A protein surface made of helices and loops poses a mixed chemical problem. At this site, tyrosine, methionine and leucine side chains lie among charged residues and backbone groups, so a binder has to cover the greasy parts while leaving the polar ones with partners or access to water. The target is a tetratricopeptide repeat protein from Enterobacter, possibly just one domain of it, and the binder is a 113-residue nanobody. Every structure and binding effect described here is a computational prediction, not a measurement.

Target sequence: MSAKGLGVEVDYHKAFEFYMKSALRNYAQAQNNVAFCYVSGQGVKKDYSKAMEWYLKAAQQNHAEAQNNIGVMYEKAEGIPQDYAQVMTWYLKAASNGNANAKKNIGNLYYYGKGVPQDYAKAMEWYESIKNTDIYLPE

Starting nanobody: DVQLVESGGGLVQPGGSLRLSCAASESIAGIKFLAWYRQGPGEQRELVAVIVGDDKTSYADSVKGRFTISRDNAKNMVYLLMSNLRPEDTAVYYCNRARGKPWGQGTQVTVSS

Backbone model:
Amino acid sequence: MSAKGLGVEVDYHKAFEFYMKSALRNYAQAQNNVAFCYVSGQGVKKDYSKAMEWYLKAAQQNHAEAQNNIGVMYEKAEGIPQDYAQVMTWYLKAASNGNANAKKNIGNLYYYGKGVPQDYAKAMEWYESIKNTDIYLPE
Amino acid sequence: DVQLVESGGGLVQPGGSLRLSCAASESIAGIKFLAWYRQGPGEQRELVAVIVGDDKTSYADSVKGRFTISRDNAKNMVYLLMSNLRPEDTAVYYCNRARGKPWGQGTQVTVSS
Repeated sequence: MSAKGLGVEVDYHKAFEFYMKSALRNYAQAQNNVAFCYVSGQGVKKDYSKAMEWYLKAAQQNHAEAQNNIGVMYEKAEGIPQDYAQVMTWYLKAASNGNANAKKNIGNLYYYGKGVPQDYAKAMEWYESIKNTDIYLPE
Repeated sequence: DVQLVESGGGLVQPGGSLRLSCAASESIAGIKFLAWYRQGPGEQRELVAVIVGDDKTSYADSVKGRFTISRDNAKNMVYLLMSNLRPEDTAVYYCNRARGKPWGQGTQVTVSS
């Protein structure tokens, strides 16, 4: 199924093939994009195992968004059992590489007490470390 | 930006109590995270207490059970009630919101040995 955007019809299958060519050349952003296609089923049948494989390739190159996305897969149990120790490990890697969403996600782990004891002070410290003002805090 | 002015510091004896106040220049009703920090001589500023919304609170381990943060949205005030004070509580105390800048001048609390 093709998606439409900005008046231009987008063919998800062709987009996936394009990302795959670049991902095979070891471009981390393309590897992250391929993994996202497998998570969402865009242009390819959804496959969490293949998504993890491609996220890991990007993450090994210190791609911060991919590192955060691996943490999300563990938190949502997408093709793997939920594991908050792994969630924290991957979010910390992403945060150390400057990923603002990972910092928010760690803050949320403390804010809601997921895998760690609930601690609003620690949550606040993580939220304060976010430099991107477009990231909003929990209600 | 909301300006926050700290007051209420002073010299107290160990075991004493003190209430710090933080006056905001604008309404704080929409500010979700408000906190007190402190900075001792030669030390980095550390978070001491936070209030989230109206009544959700957390404290640094060093002050749990002795300090209480509160807010009064109608008066645009944040408070820190400090009890059973110890010499190691000696510091300049600051109030701020999440991601707040600039820092105020703070209020000095000195607990004599």

Residues are numbered sequentially along each chain, not by an antibody scheme. Each trial makes one replacement in the parent, meaning the best design so far.

What does S58I, in the nanobody's CDR2, do?

Prediction: It ranks worse than the parent. S58 lies against the target's helical residues Y120 and A121 and hydrogen-bonds to the backbone of Y120. With isoleucine there, no reliable binding pose emerges. A branched side chain may simply be too big so close to the helix.

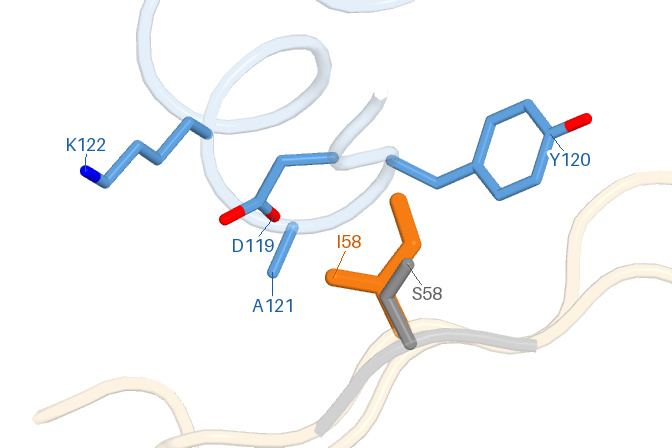
S58I laid onto the parent's pose near target D119, Y120, A121 and K122, with the old side chain gray, the new one orange and target residues blue. Each close-up shows one of several predicted models, with close polar atoms joined by dashes; the text counts only contacts that most of the models share.

How does R99D fare in CDR3?

Prediction: The variant is expected to be a weaker binder. The parent's R99 hydrogen-bonds to the backbone of target Y127 and I135, while the aspartate version has no convincing placement. Aspartate is short and cannot donate hydrogen bonds to carbonyls as arginine does, and its charge probably sits badly near the target's E128.

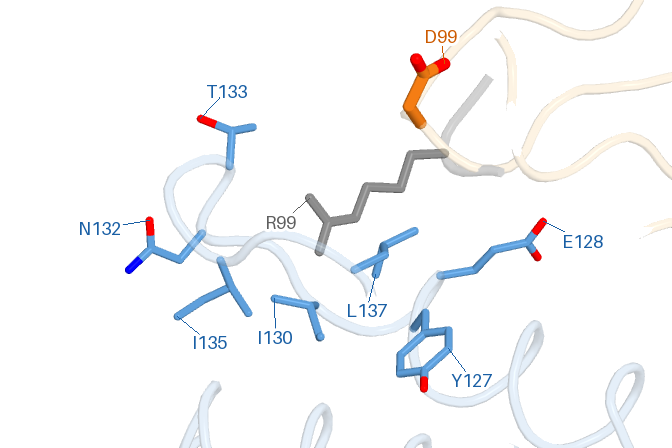
R99D laid onto the parent's pose, with target Y127, E128, I130, N132, T133, I135 and L137.

What happens with A35S in CDR1?

Prediction: It ranks about level with the parent, which is retained. A35 touches target M124, whereas serine makes no consistent contact. Elsewhere, the binder's S58 gains a hydrogen bond to the backbone of target A121. Either these changes offset each other or neither matters much.

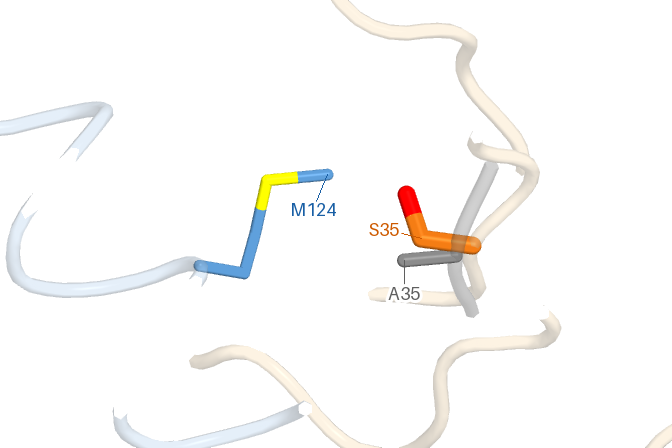
A35S beside target M124.

Back in CDR2, what is the effect of S58K?

Prediction: This replacement underperforms in silico. Where serine fits against target Y120 and A121, lysine leaves the pose uncertain. It could in principle pair with the nearby target D119, but its long chain likely has nowhere to go.

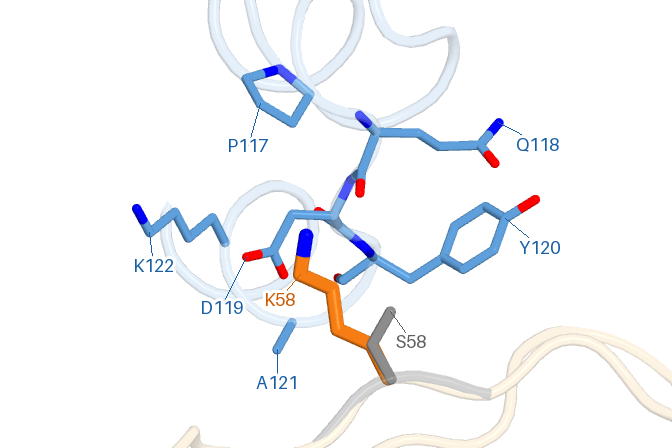
S58K laid onto the parent's pose, with target residues P117 through K122.

And an aromatic ring in the same place, S58Y?

Prediction: It is inferior by the score. No dependable pose remains to compare with serine's contacts at target Y120 and A121. Tyrosine has a hydroxyl too, but at the far end of a large ring, so crowding is again a plausible cause.

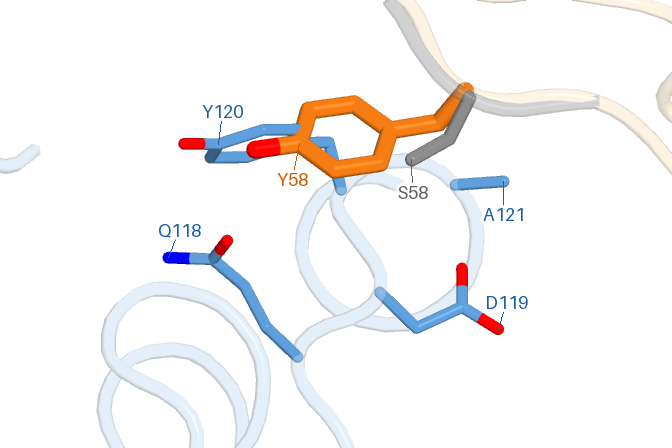
S58Y laid onto the parent's pose, with target Q118, D119, Y120 and A121.

What about S58T?

Prediction: Threonine is expected to reduce affinity. It keeps a hydroxyl where serine has one and adds only a methyl group, yet the fit against target Y120 and A121 is no longer predicted with confidence. Even one extra carbon seems to be too much.

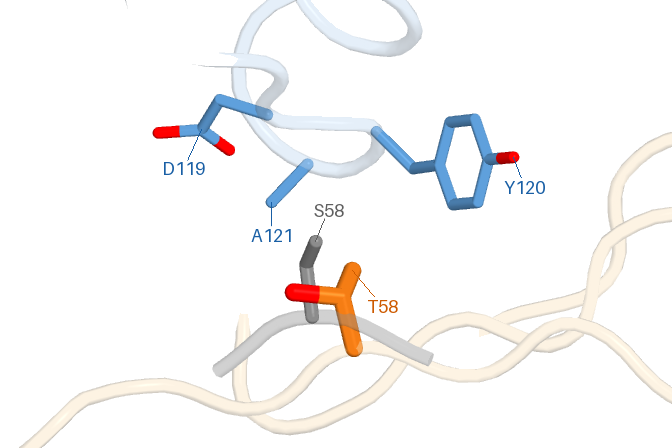
S58T near target D119, Y120 and A121.

How does A98P, in CDR3, compare?

Prediction: It ranks far better and becomes the parent. A98 only grazes target M124, E128 and L137, while proline settles against M124. The binder's S58 also picks up a hydrogen bond to the backbone of target A121. Proline's nonpolar ring suits a methionine, and it may also hold CDR3 in a useful shape, which could explain so large a gain from so modest a change in contacts.

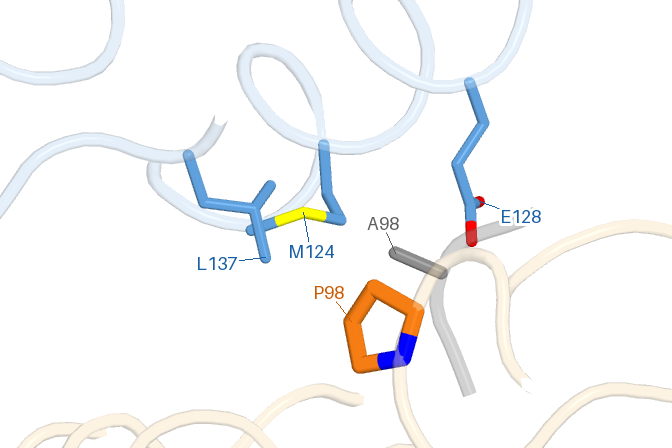
A98P with target M124, E128 and L137.

What does P98K do at that position?

Prediction: The result is expected to be a much weaker binder. Proline's contact with target M124 gives way to an unresolved pose. Although target E128 is close, lysine frees the backbone and brings a charge to a largely nonpolar spot, and either could be costly.

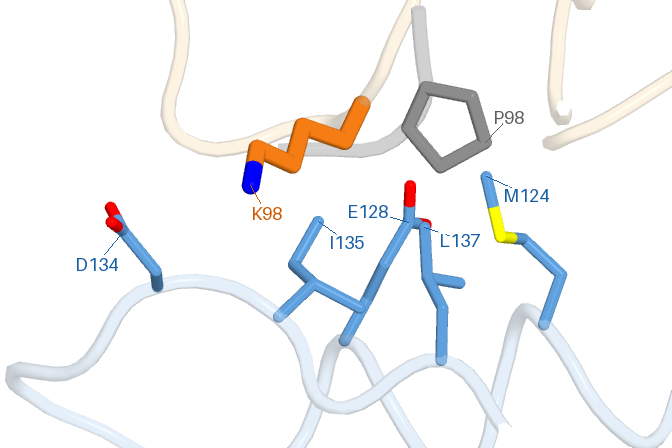
P98K with target M124, E128, D134, I135 and L137.

Turning to CDR1, how does F33L perform?

Prediction: It underperforms by a wide margin in silico. F33 rests on a hydrophobic patch formed by target Y111, M124 and L137, and the leucine variant finds no reliable pose. Being greasy is apparently not enough, and the patch may need the broad, flat face of a ring.

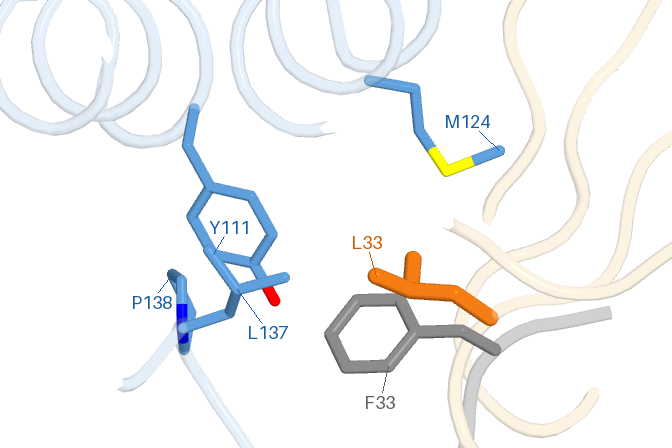
F33L with target Y111, M124, L137 and P138.

With P98 in the parent, what does S58T do?

Prediction: It ranks far worse. In this parent, S58 hydrogen-bonds to target D119 as well as to the backbone of Y120 and A121. Threonine again gives no trustworthy pose, consistent with a space too tight for its methyl group.

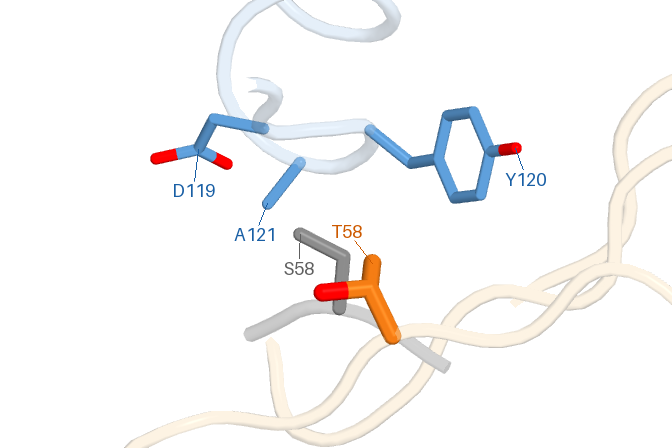
S58T near target D119, Y120 and A121.

What is the effect of F33Y?

Prediction: Tyrosine is expected to enhance affinity, and it is carried forward alongside P98. The ring keeps phenylalanine's contacts with target Y111, M124 and L137, and the residue adds hydrogen bonds to Y111 and the backbone of P138. The added hydroxyl seems to suit a hydrophobic patch with polar partners at its rim.

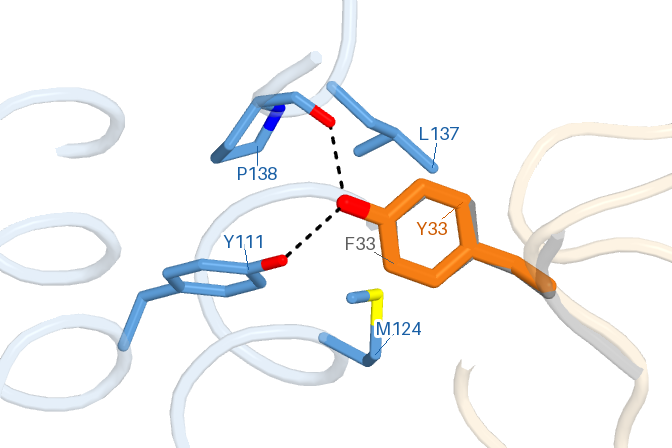
F33Y with target Y111, M124, L137 and P138.

How does S58T fare alongside both Y33 and P98?

Prediction: It is far inferior by the score. Serine has the same hydrogen bonds to target D119, Y120 and A121 as before, and threonine once more leaves the complex poorly defined. Gains elsewhere in the interface do not seem to make room here.

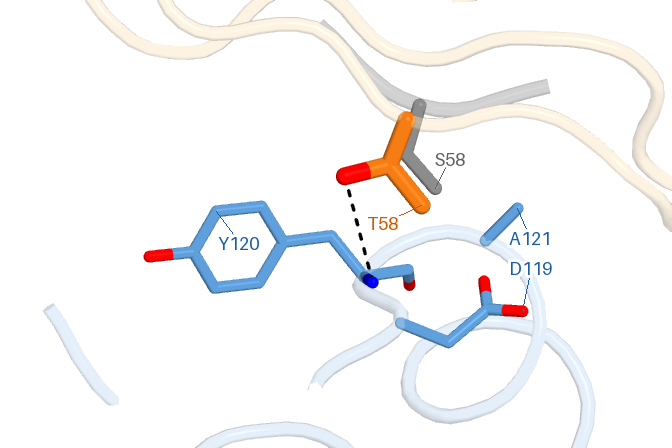
S58T with target D119, Y120 and A121.

What follows from Y33R?

Prediction: A large drop in affinity is expected. Arginine still contacts target M124 and L137 and hydrogen-bonds to the backbone of P138, but both the packing and the hydrogen bond with Y111 disappear. The binder's R99 also shifts its packing from target I135 to L137. Together with the leucine result, this suggests that position 33 needs an aromatic ring that reaches Y111.

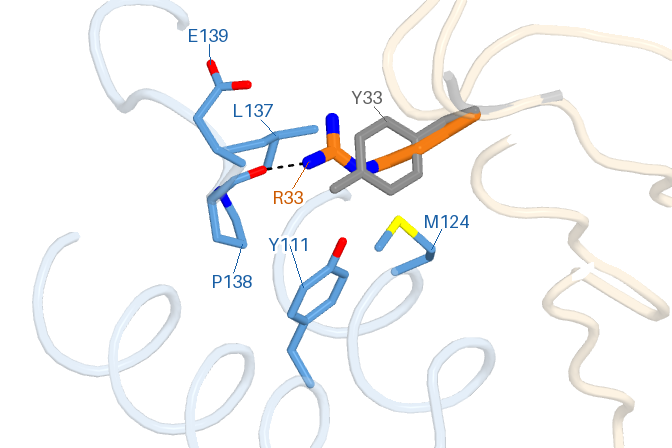
Y33R with target Y111, M124, L137, P138 and E139.

What happens with S58G?

Prediction: It outperforms the parent in silico and takes its place. Glycine gives up all of serine's hydrogen bonds and only brushes target Y120 and A121. New contacts appear elsewhere: the binder's L47 meets target E125, its K64 forms a salt bridge with D119, and its P98 reaches E128. Removing the side chain probably lets the nanobody sit closer to the helix. That would fit every replacement at position 58, and it implies that room matters more here than serine's hydrogen bonds.

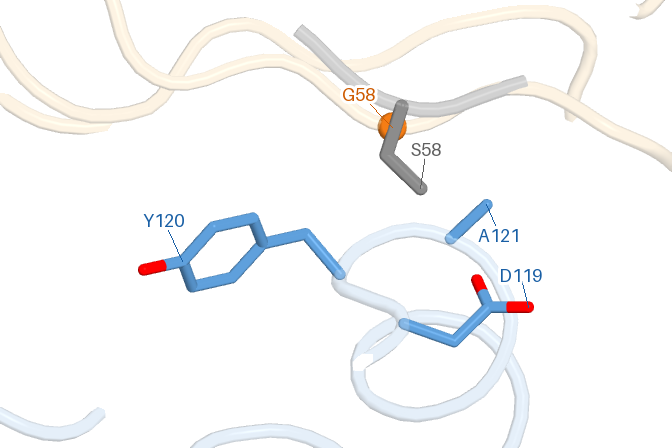
S58G near target D119, Y120 and A121.

What does K56W, also in CDR2, do?

Prediction: It ranks far worse, so lysine stays. Tryptophan lies against target Y120 just as lysine does, while the binder's P98 loses its contact with target E128. The bulky ring might tilt the nanobody, but the contacts do not explain a loss this large.

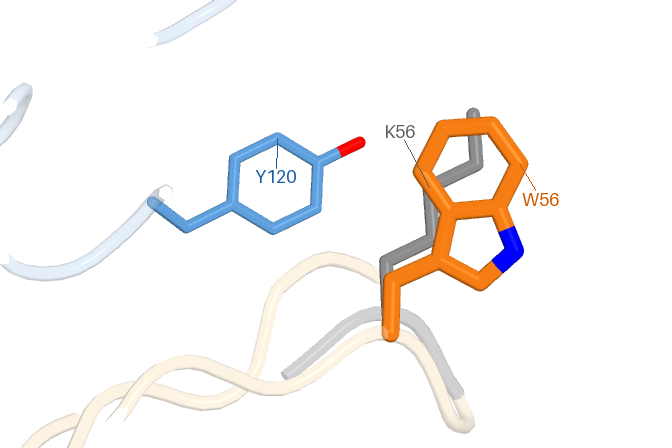
K56W beside target Y120.

The best design overall carries A98P, F33Y and S58G. It ranks far better than the starting nanobody, and its interface is predicted with confidence.

Final nanobody: DVQLVESGGGLVQPGGSLRLSCAASESIAGIKYLAWYRQGPGEQRELVAVIVGDDKTGYADSVKGRFTISRDNAKNMVYLLMSNLRPEDTAVYYCNRPRGKPWGQGTQVTVSS

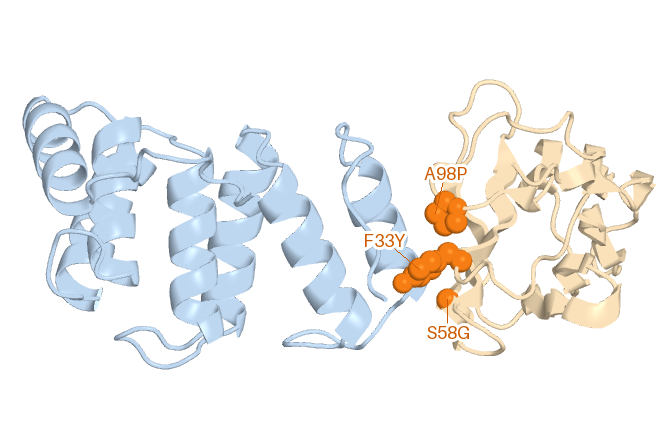
The whole final complex, with the target pale blue, the binder pale orange and the side chains that differ from the start as orange spheres.

The predictions favor a binder that covers the patch around target M124 and fits closely against the helix carrying Y120 and A121. Binder position 33 does best with an aromatic ring, preferably tyrosine, which spans target Y111, M124 and L137 and hydrogen-bonds at the edge. Position 98 favors proline against M124 and E128, and position 58 favors glycine. Arginine at 99, which hydrogen-bonds to the backbone of target I130 and N132 in the final model, is preferred to aspartate.

Several supporting residues are untested. The binder's L47, V50 and V52 supply nonpolar contacts, K32 hydrogen-bonds to the backbone of target E139, and Y37 to E128. Its K64 pairs with target D119, although its D61 puts a like charge near that same aspartate.

The predictions argue against side chains larger than serine at 58, leucine or arginine at 33, lysine at 98, aspartate at 99 and tryptophan at 56.